The target is FeoA, an iron transport protein from Burkholderiales, possibly just one domain of it.

Target sequence: MNGAAAAAISLDQLPSHQWATVLDVSRPDEAEERELVLRLTEIGFVPGEVVRIVASGVPGREPLAVRLGHTTFALRRHEAALVRVLPGAAGHG

Starting nanobody, numbered sequentially rather than by an antibody scheme: QVQLQESGGGLVQAGGSLRLSCAASGYTDSINLMGWYRQAPGKEREFVAAIISNGYTGYADSVKGRFTISRDNAKNTVYLQMNSLKPEDTAVYYCAATVRIGGLRRYWGQGTQVTVSS

The predicted pose of the binder on its target:
């Protein structure tokens, strides 16, 4: 794998235990998903925030346990799919 | 406490190229993300490209392969090289920076208009 080349992916596709940086929350066409985007933004899924999937790497498992900064939230995969991330997080130790 | 100054926008024919610049000044040591977002008339602002402090870059699918973000750390400046421009790229392009100090702070530039004529 190219260690320096990271592609933006949706949060639901982020491997477990890998840190990433939020880039954006996608703008959906449907009104119900727009309300979900507002809620995700309000709880802290904003550009520059750091995230990690803290559940095991078992595919298909829901809800995902998502660490956002210092707080953990449960997201369904379709909710996580709205969050665009870039694997990698500066300053994380 | 971060100021962002954009430049490089303009009118260009489809298939052409533009290079946007965004110079950051002020309290720049804690910037963890710099990037470009755009807003077309009647639409919400959308992500275009970003570079995070470890040097990794990310792109929206609609611009991947055509746009390249880069950074000159000595000048605290990011660039967006836009090639193979399409009328759909017409928008106001905003530079943004996210600073991590206890919490996140976001700063936006004034925006620069990019117009791609067919």
């Amino acid at each position: 794998m190219n260690g320096a080349a990271a592609a933006a992916i949706s949060l639901d596709q982020l491997p477990s235990h890998q840190w990433a940086t939020v880039l954006d929350v996608s703008r959906p066409d449907e009104a119900e998903e727009r309300e979900l985007v507002l809620r995700l933004t309000e709880i802290g899924f904003v550009p520059g925030e750091v995230v990690r999937i803290v559940a095991s790497g078992v595919p298909g498992r829901e809800p995902l346990a998502v660490r956002l900064g210092h707080t953990t939230f449960a997201l369904r995969r379709h909710e996580a799919a709205l969050v665009r991330v870039l694997p990698g997080a500066a300053g994380h130790g | 406490q971060v100021q962002l100054q954009e430049s490089g926008g303009g009118l260009v024919q489809a298939g052409g190229s533009l290079r946007l610049s965004c110079a950051a000044s002020g309290y720049t040591d804690s910037i963890n993300l710099m990037g470009w977002y755009r807003q077309a008339p009647g639409k919400e602002r959308e992500f275009v490209a970003a570079i995070i402090s470890n040097g990794y870059t990310g792109y929206a699918d609609s611009v991947k392969g055509r746009f390249t973000i880069s950074r000159d750390n000595a000048k605290n400046t990011v660039y967006l090289q836009m090639n193979s421009l399409k009328p759909e790229d017409t928008a106001v392009y905003y530079c943004a920076a996210t600073v991590r100090i206890g919490g996140l702070r976001r700063y936006w530039g004034q925006g620069t208009q990019v117009t791609v004529s067919s």

All structures here are computed, and every statement about binding is a prediction from a modeled interface, not a measurement.

Round 1 combines N32L in CDR1 with L104Q and R106M in CDR3. Asn32 hydrogen-bonds to the backbone of the target's Gly48, Leu104 rests against its Gly48 and Glu49, and Arg106 against its Pro47. By the model, the variant is about as likely to bind as the start, which remains the working design. Met106 still covers Pro47, but Leu32 cannot hydrogen-bond through its side chain, Gln104 keeps only Glu49, and the binder's Arg100 loses its salt bridge to Glu49. The contacts don't explain why these losses cost so little.

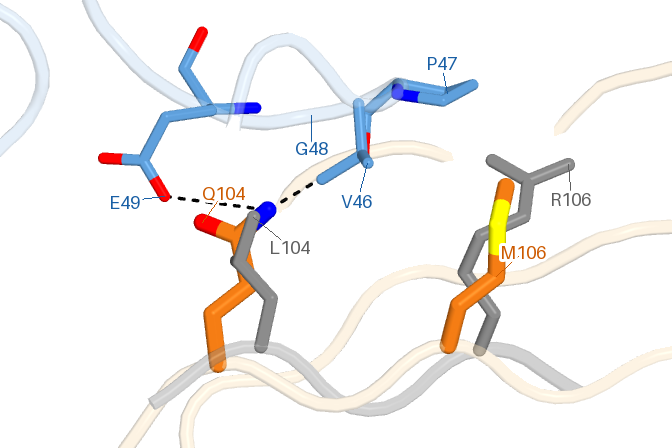
L104Q and R106M near target Val46 to Glu49, with old side chains in gray, new ones in orange and target residues in blue. In every panel, a dashed line is a polar contact in that particular model; some don't hold up in repeat predictions, and the text doesn't count them.

Round 2 tries Y56N and G58E in CDR2, plus T98S in CDR3. Tyr56 lies against the target's Ala4, Ala6 and Leu86, Gly58 grazes its Ala8, Leu23 and Leu86, and Thr98 hydrogen-bonds to its Pro47 backbone and touches Gly48. The model rates this variant far less likely to bind. It has no reliable placement on the target. A charged glutamate may fit poorly among the nonpolar residues around position 58, but no single substitution can be blamed.

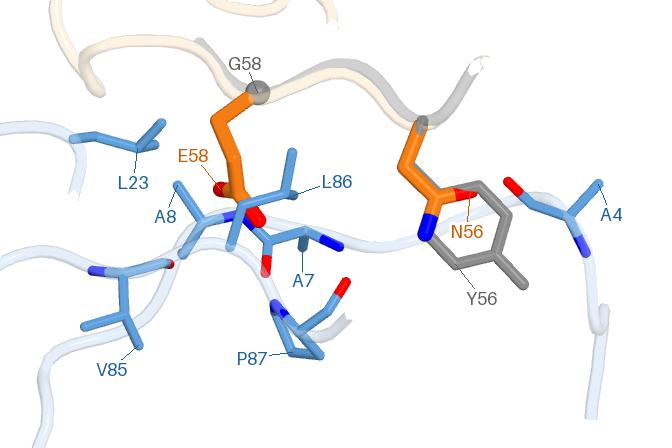
Y56N and G58E overlaid on the earlier pose, near target Ala4, Ala8, Leu23 and Leu86.

Round 3 brings together N32L, T57I and R100Y. Asn32 bonds to the target's Gly48, Thr57 in CDR2 brushes its Ala6 and Leu86, and Arg100 in CDR3 pairs with its Glu49. Binding becomes far less likely in the model, which finds no dependable pose. Removing a hydrogen bond and a charge pair together could matter, though round 1 lost both without harm.

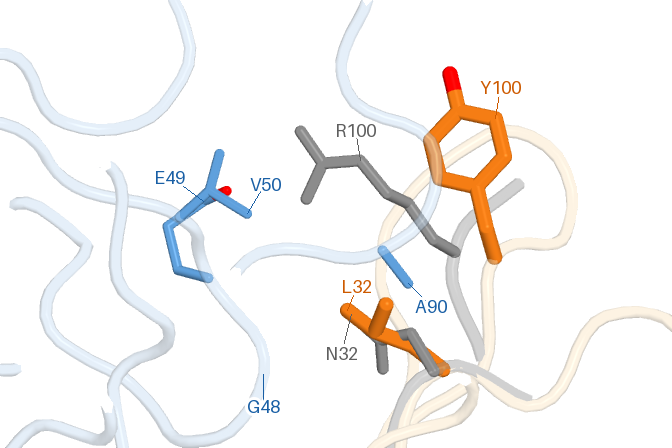
N32L and R100Y overlaid on the earlier pose, near target Gly48, Glu49 and Val50.

Round 4 tests R106T, at the arginine lying against the target's Pro47. This variant is more likely to bind, by the model, and becomes the working design. Thr106 hydrogen-bonds to the Pro47 backbone, so a short hydroxyl side chain may suit the spot, at least in this version of the binder.

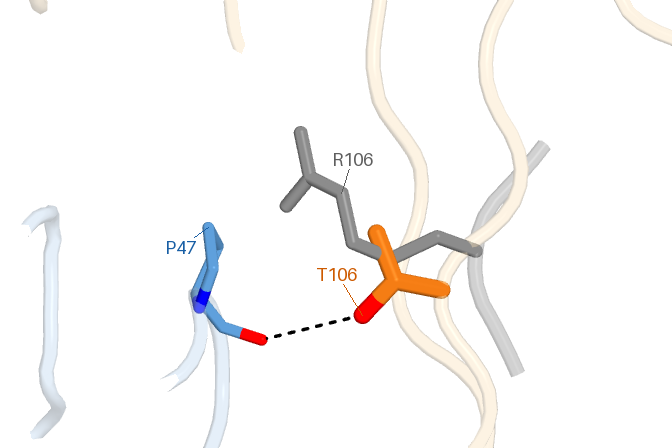
R106T beside target Pro47.

Round 5 makes Y59R in CDR2, where the tyrosine only skims the target's Ala8. The predicted likelihood of binding holds steady, and Tyr59 stays. Arginine is just as loosely engaged, which probably explains the indifference. Thr106 also loses its hydrogen bond, so that bond may not be the whole explanation for round 4.

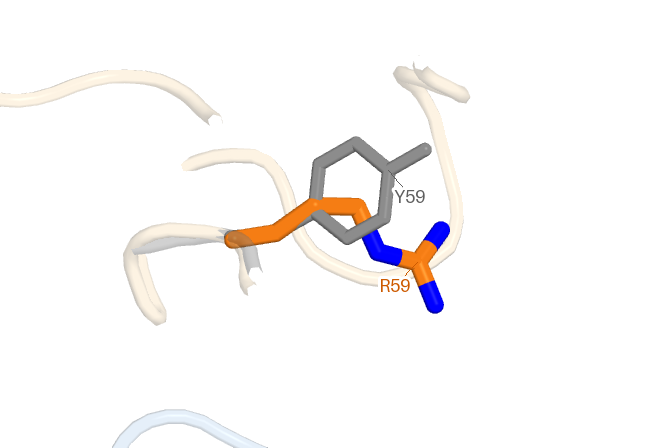
Y59R, with no target residue close enough to draw.

Round 6 introduces G55R at a CDR2 glycine with no consistent target contact. The model finds the result less likely to bind. Arg55 finds no steady partner either, while the binder's Asn32 and Leu33 let go of the target's Gly48. Framework Phe47 gains a backbone hydrogen bond to the target's Asp24 but loses Arg84. The loop may need glycine's flexibility to seat the binder properly.

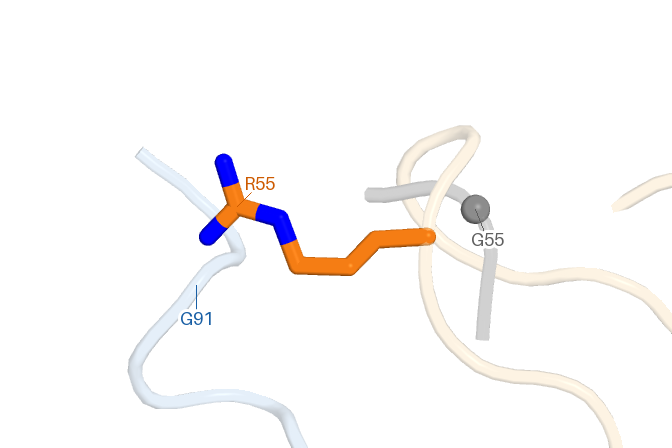
G55R near target Gly91.

Round 7 is I52F, at a CDR2 residue nestled against the target's Thr21, Leu86 and Gly88. By the model, binding is less likely. Phe52 keeps Thr21 and Leu86 but loses Gly88, and the changes elsewhere repeat those of round 6. The larger ring probably pushes the binder enough to pull CDR1 off Gly48.

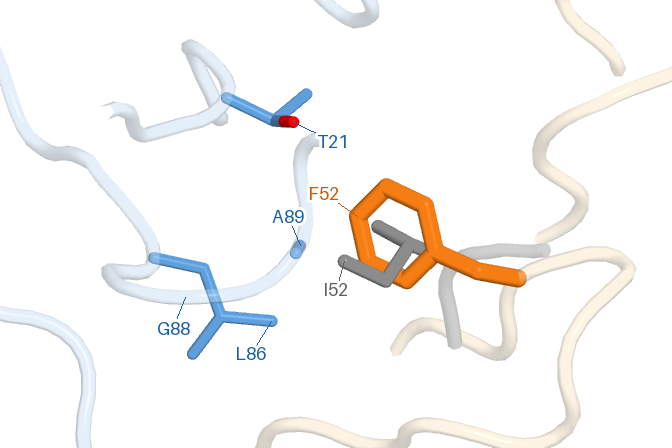
I52F among target Thr21, Leu86, Gly88 and Ala89.

Round 8 applies Y59L to the tyrosine that skims the target's Ala8. The variant comes out neither more nor less likely to bind in the model and is set aside. Leu59 makes no lasting contact, and the Thr106 hydrogen bond again disappears. There was apparently little to lose in the tyrosine.

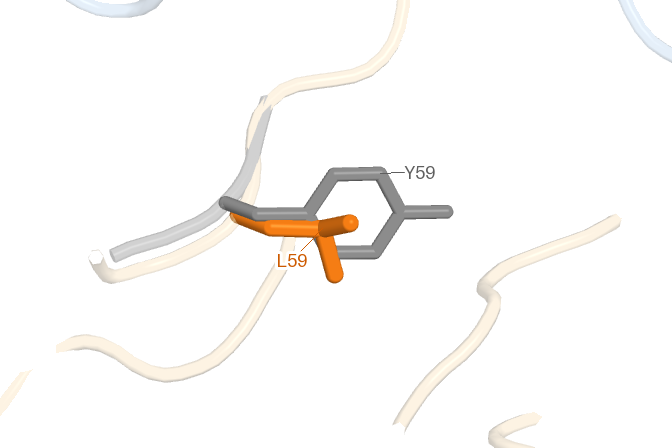
Y59L, with no target residue near enough to show.

Round 9 takes Y56N alone. In the working design, Tyr56 only lightly touches the target's Ala4, Leu86, Pro87 and Gly88. The model judges the variant more likely to bind, so Asn56 is carried forward. It sits against Ala6 and Leu86 and hydrogen-bonds to the Pro87 backbone. A compact amide seems to suit this exposed main chain better than a loosely held ring. Round 2's loss therefore probably came from its other substitutions or from the combination.

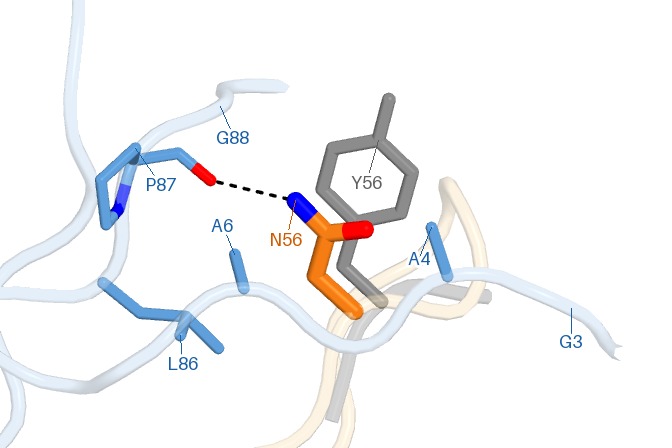
Y56N near target Ala4, Ala6, Leu86 and Pro87.

Round 10 groups N54W and T57I in CDR2 with L104K. Asn54 grazes the target's Gly88, Thr57 grazes its Ala5, Ala6 and Leu86, and Leu104 rests on its Gly48 and Glu49. Together they leave the binder far less likely to bind, by the model. Yet each makes new contacts: Trp54 lies along the target's Ala89, Ala90 and Gly93 and bonds to the Ala89 backbone, Ile57 pairs backbones with Ala6, and Lys104 forms a salt bridge to Glu49. These don't explain the drop. T57I also appeared in round 3, but is never tested alone.

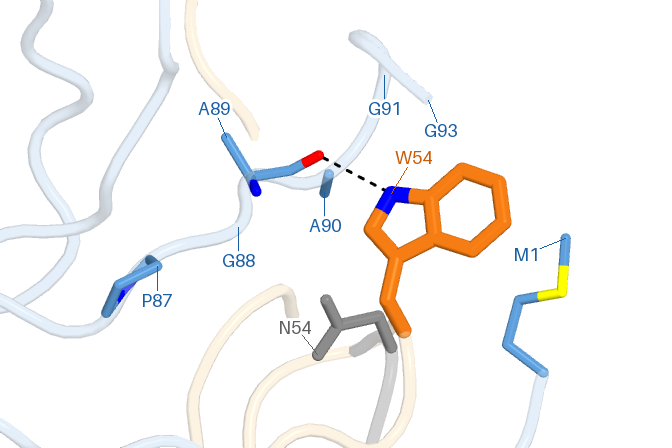
N54W near target Gly88 to Gly91 and Gly93.

Round 11 groups N54G, Y59W and T98V. Asn54 and Tyr59 have only glancing contact with the target's Gly88 and Ala8, respectively, while Thr98 bonds to its Pro47 backbone and touches Gly48. In the model this variant is more likely to bind, and all three substitutions join the working design.

Trp59 lies across the target's Ala5 to Ala7 and forms backbone hydrogen bonds with Ala6 and Ala8, much as neighboring strands do. Val98 gives up a hydrogen bond but covers Pro47 and Gly48, and Gly54 just reaches Gly3. The binder's Asn56 and Phe47 gain hydrogen bonds with Ala4 and Asp24, though they and Leu104 each shed some packing. A broad indole over small alanines is an appealing explanation, but the credit cannot be divided.

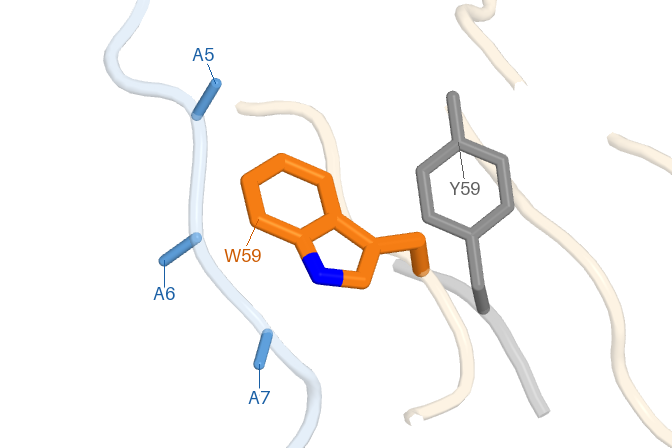
Y59W beside target Ala5, Ala6 and Ala7.

Round 12 tries L104Y, where the leucine now touches only the target's Glu49. The substitution makes binding less likely, by the model. Tyr104 reaches both Gly48 and Glu49, but the Arg100 salt bridge breaks and framework Tyr37 loses its packing against the target's Leu23. The ring may crowd its neighbors, since losing the salt bridge was tolerated in round 1.

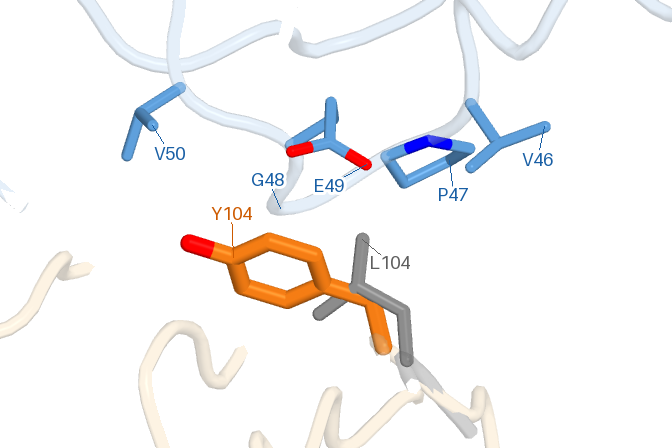
L104Y near target Val46 to Val50.

Round 13 puts arginine back with T106R, at a threonine that by now scarcely reaches the target's Pro47. The model sees about the same chance of binding, and Thr106 stays. Arg106 lies against Val46 and Pro47. Threonine's earlier advantage seems to have depended on the rest of the binder.

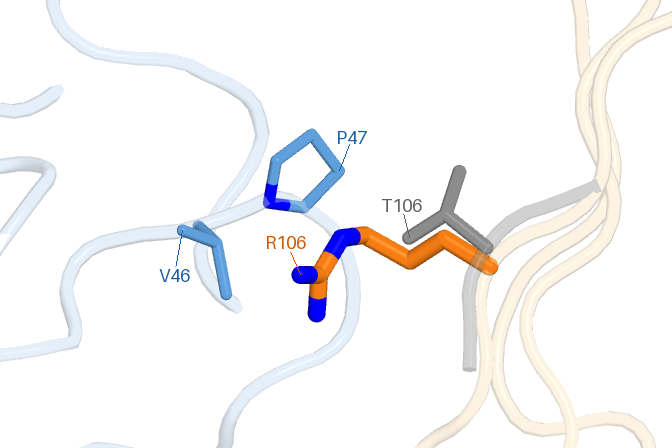
T106R beside target Val46 and Pro47.

Round 14 makes S53A in CDR2, where the serine brushes the target's Ala89. Binding is about equally likely by the model, so the working design is unchanged. Ala53 rests against Ala90, suggesting that either small side chain will do at this edge.

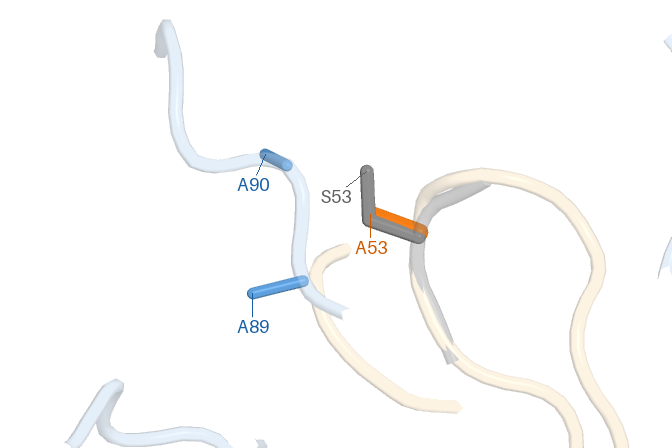
S53A near target Ala89 and Ala90.

Round 15 tests I52R, at the isoleucine held against the target's Thr21, Leu86 and Gly88. According to the model, the variant is less likely to bind. Arg52 hydrogen-bonds to Thr21 and the Leu86 and Pro87 backbones, and the binder's Gly55 and Leu104 pick up contacts. However, CDR1 again releases Gly48, and Asn56 loses its bond to Ala4. As with phenylalanine, a larger side chain seems to disturb more than it adds.

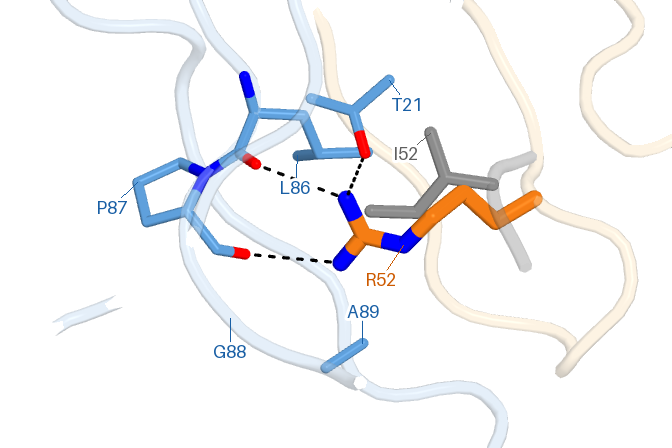
I52R among target Thr21 and Leu86 to Ala89.

Round 16 applies N56G to the asparagine that bonds to the target's Ala4 and Pro87 backbones. The modeled likelihood of binding falls. Gly56 only grazes Gly3, Ala4 and Leu86, and the binder's Thr57 loses its backbone pairing with Ala4. Asparagine's value therefore seems to lie in its hydrogen bonding as well as its size.

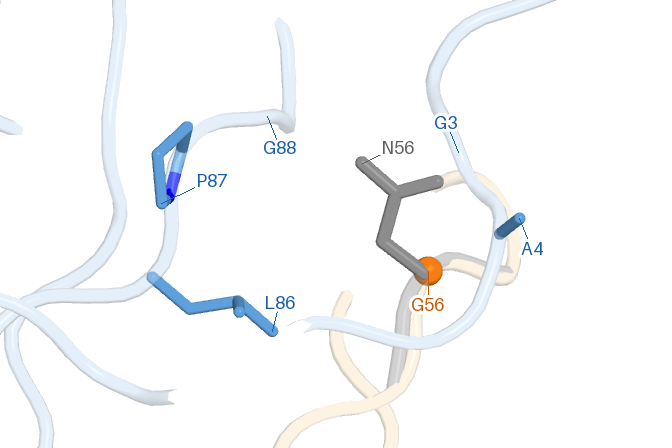
N56G near target Gly3, Ala4, Leu86 and Pro87.

Round 17 tries S30N, at a CDR1 serine with no regular target contact. The variant is about as likely to bind in the model, and is not kept. Asn30 also stays clear of the target, which probably explains the lack of effect.

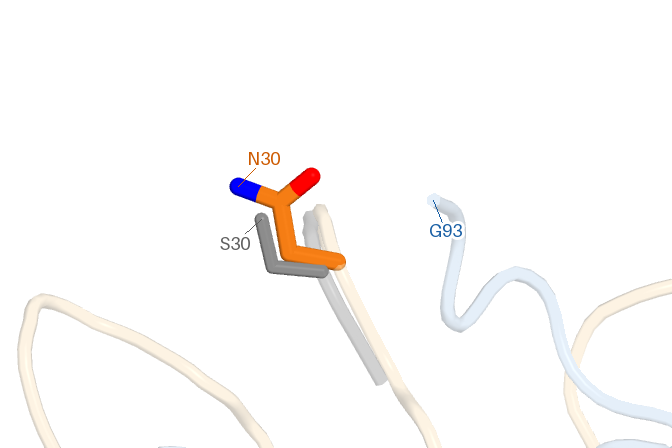
S30N near target Gly93.

The best design is the one from round 11, carrying N54G, Y56N, Y59W, T98V and T106 from the earlier R106T. By the model it is far more likely to bind than the start, although its predicted interface is only moderately confident.

Final sequence: QVQLQESGGGLVQAGGSLRLSCAASGYTDSINLMGWYRQAPGKEREFVAAIISGGNTGWADSVKGRFTISRDNAKNTVYLQMNSLKPEDTAVYYCAAVVRIGGLRTYWGQGTQVTVSS

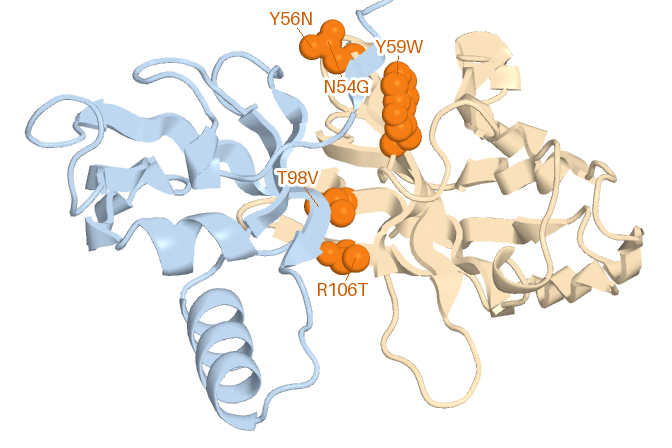
The final complex, with the target in pale blue, the binder in pale orange and side chains that differ from the start as orange spheres.

For this target, the predictions favor a CDR2 that runs along the alanine-rich stretch from Ala4 to Ala8. The binder does this with backbone pairing at 57 and 59, a small amide at 56 and a broad ring at 59, though tryptophan was only tested with Gly54 and Val98. They also favor compact, nonpolar Ile52 against the target's Thr21, Leu86 and Gly88.

The target's Pro47 to Glu49 patch is held by the binder's Asn32, Leu33, Val98, Leu104 and positively charged Arg100. Framework Tyr37 and Phe47 cover the target's Leu23 and Asp24, but were never varied. Positions 30, 53 and 106 tolerate the swaps tried in the best design.

The predictions argue against larger side chains at 52, arginine at 55, glycine at 56 and tyrosine at 104. Above all, they disfavor gaining a local contact at the cost of existing ones, especially CDR1's hold on Gly48.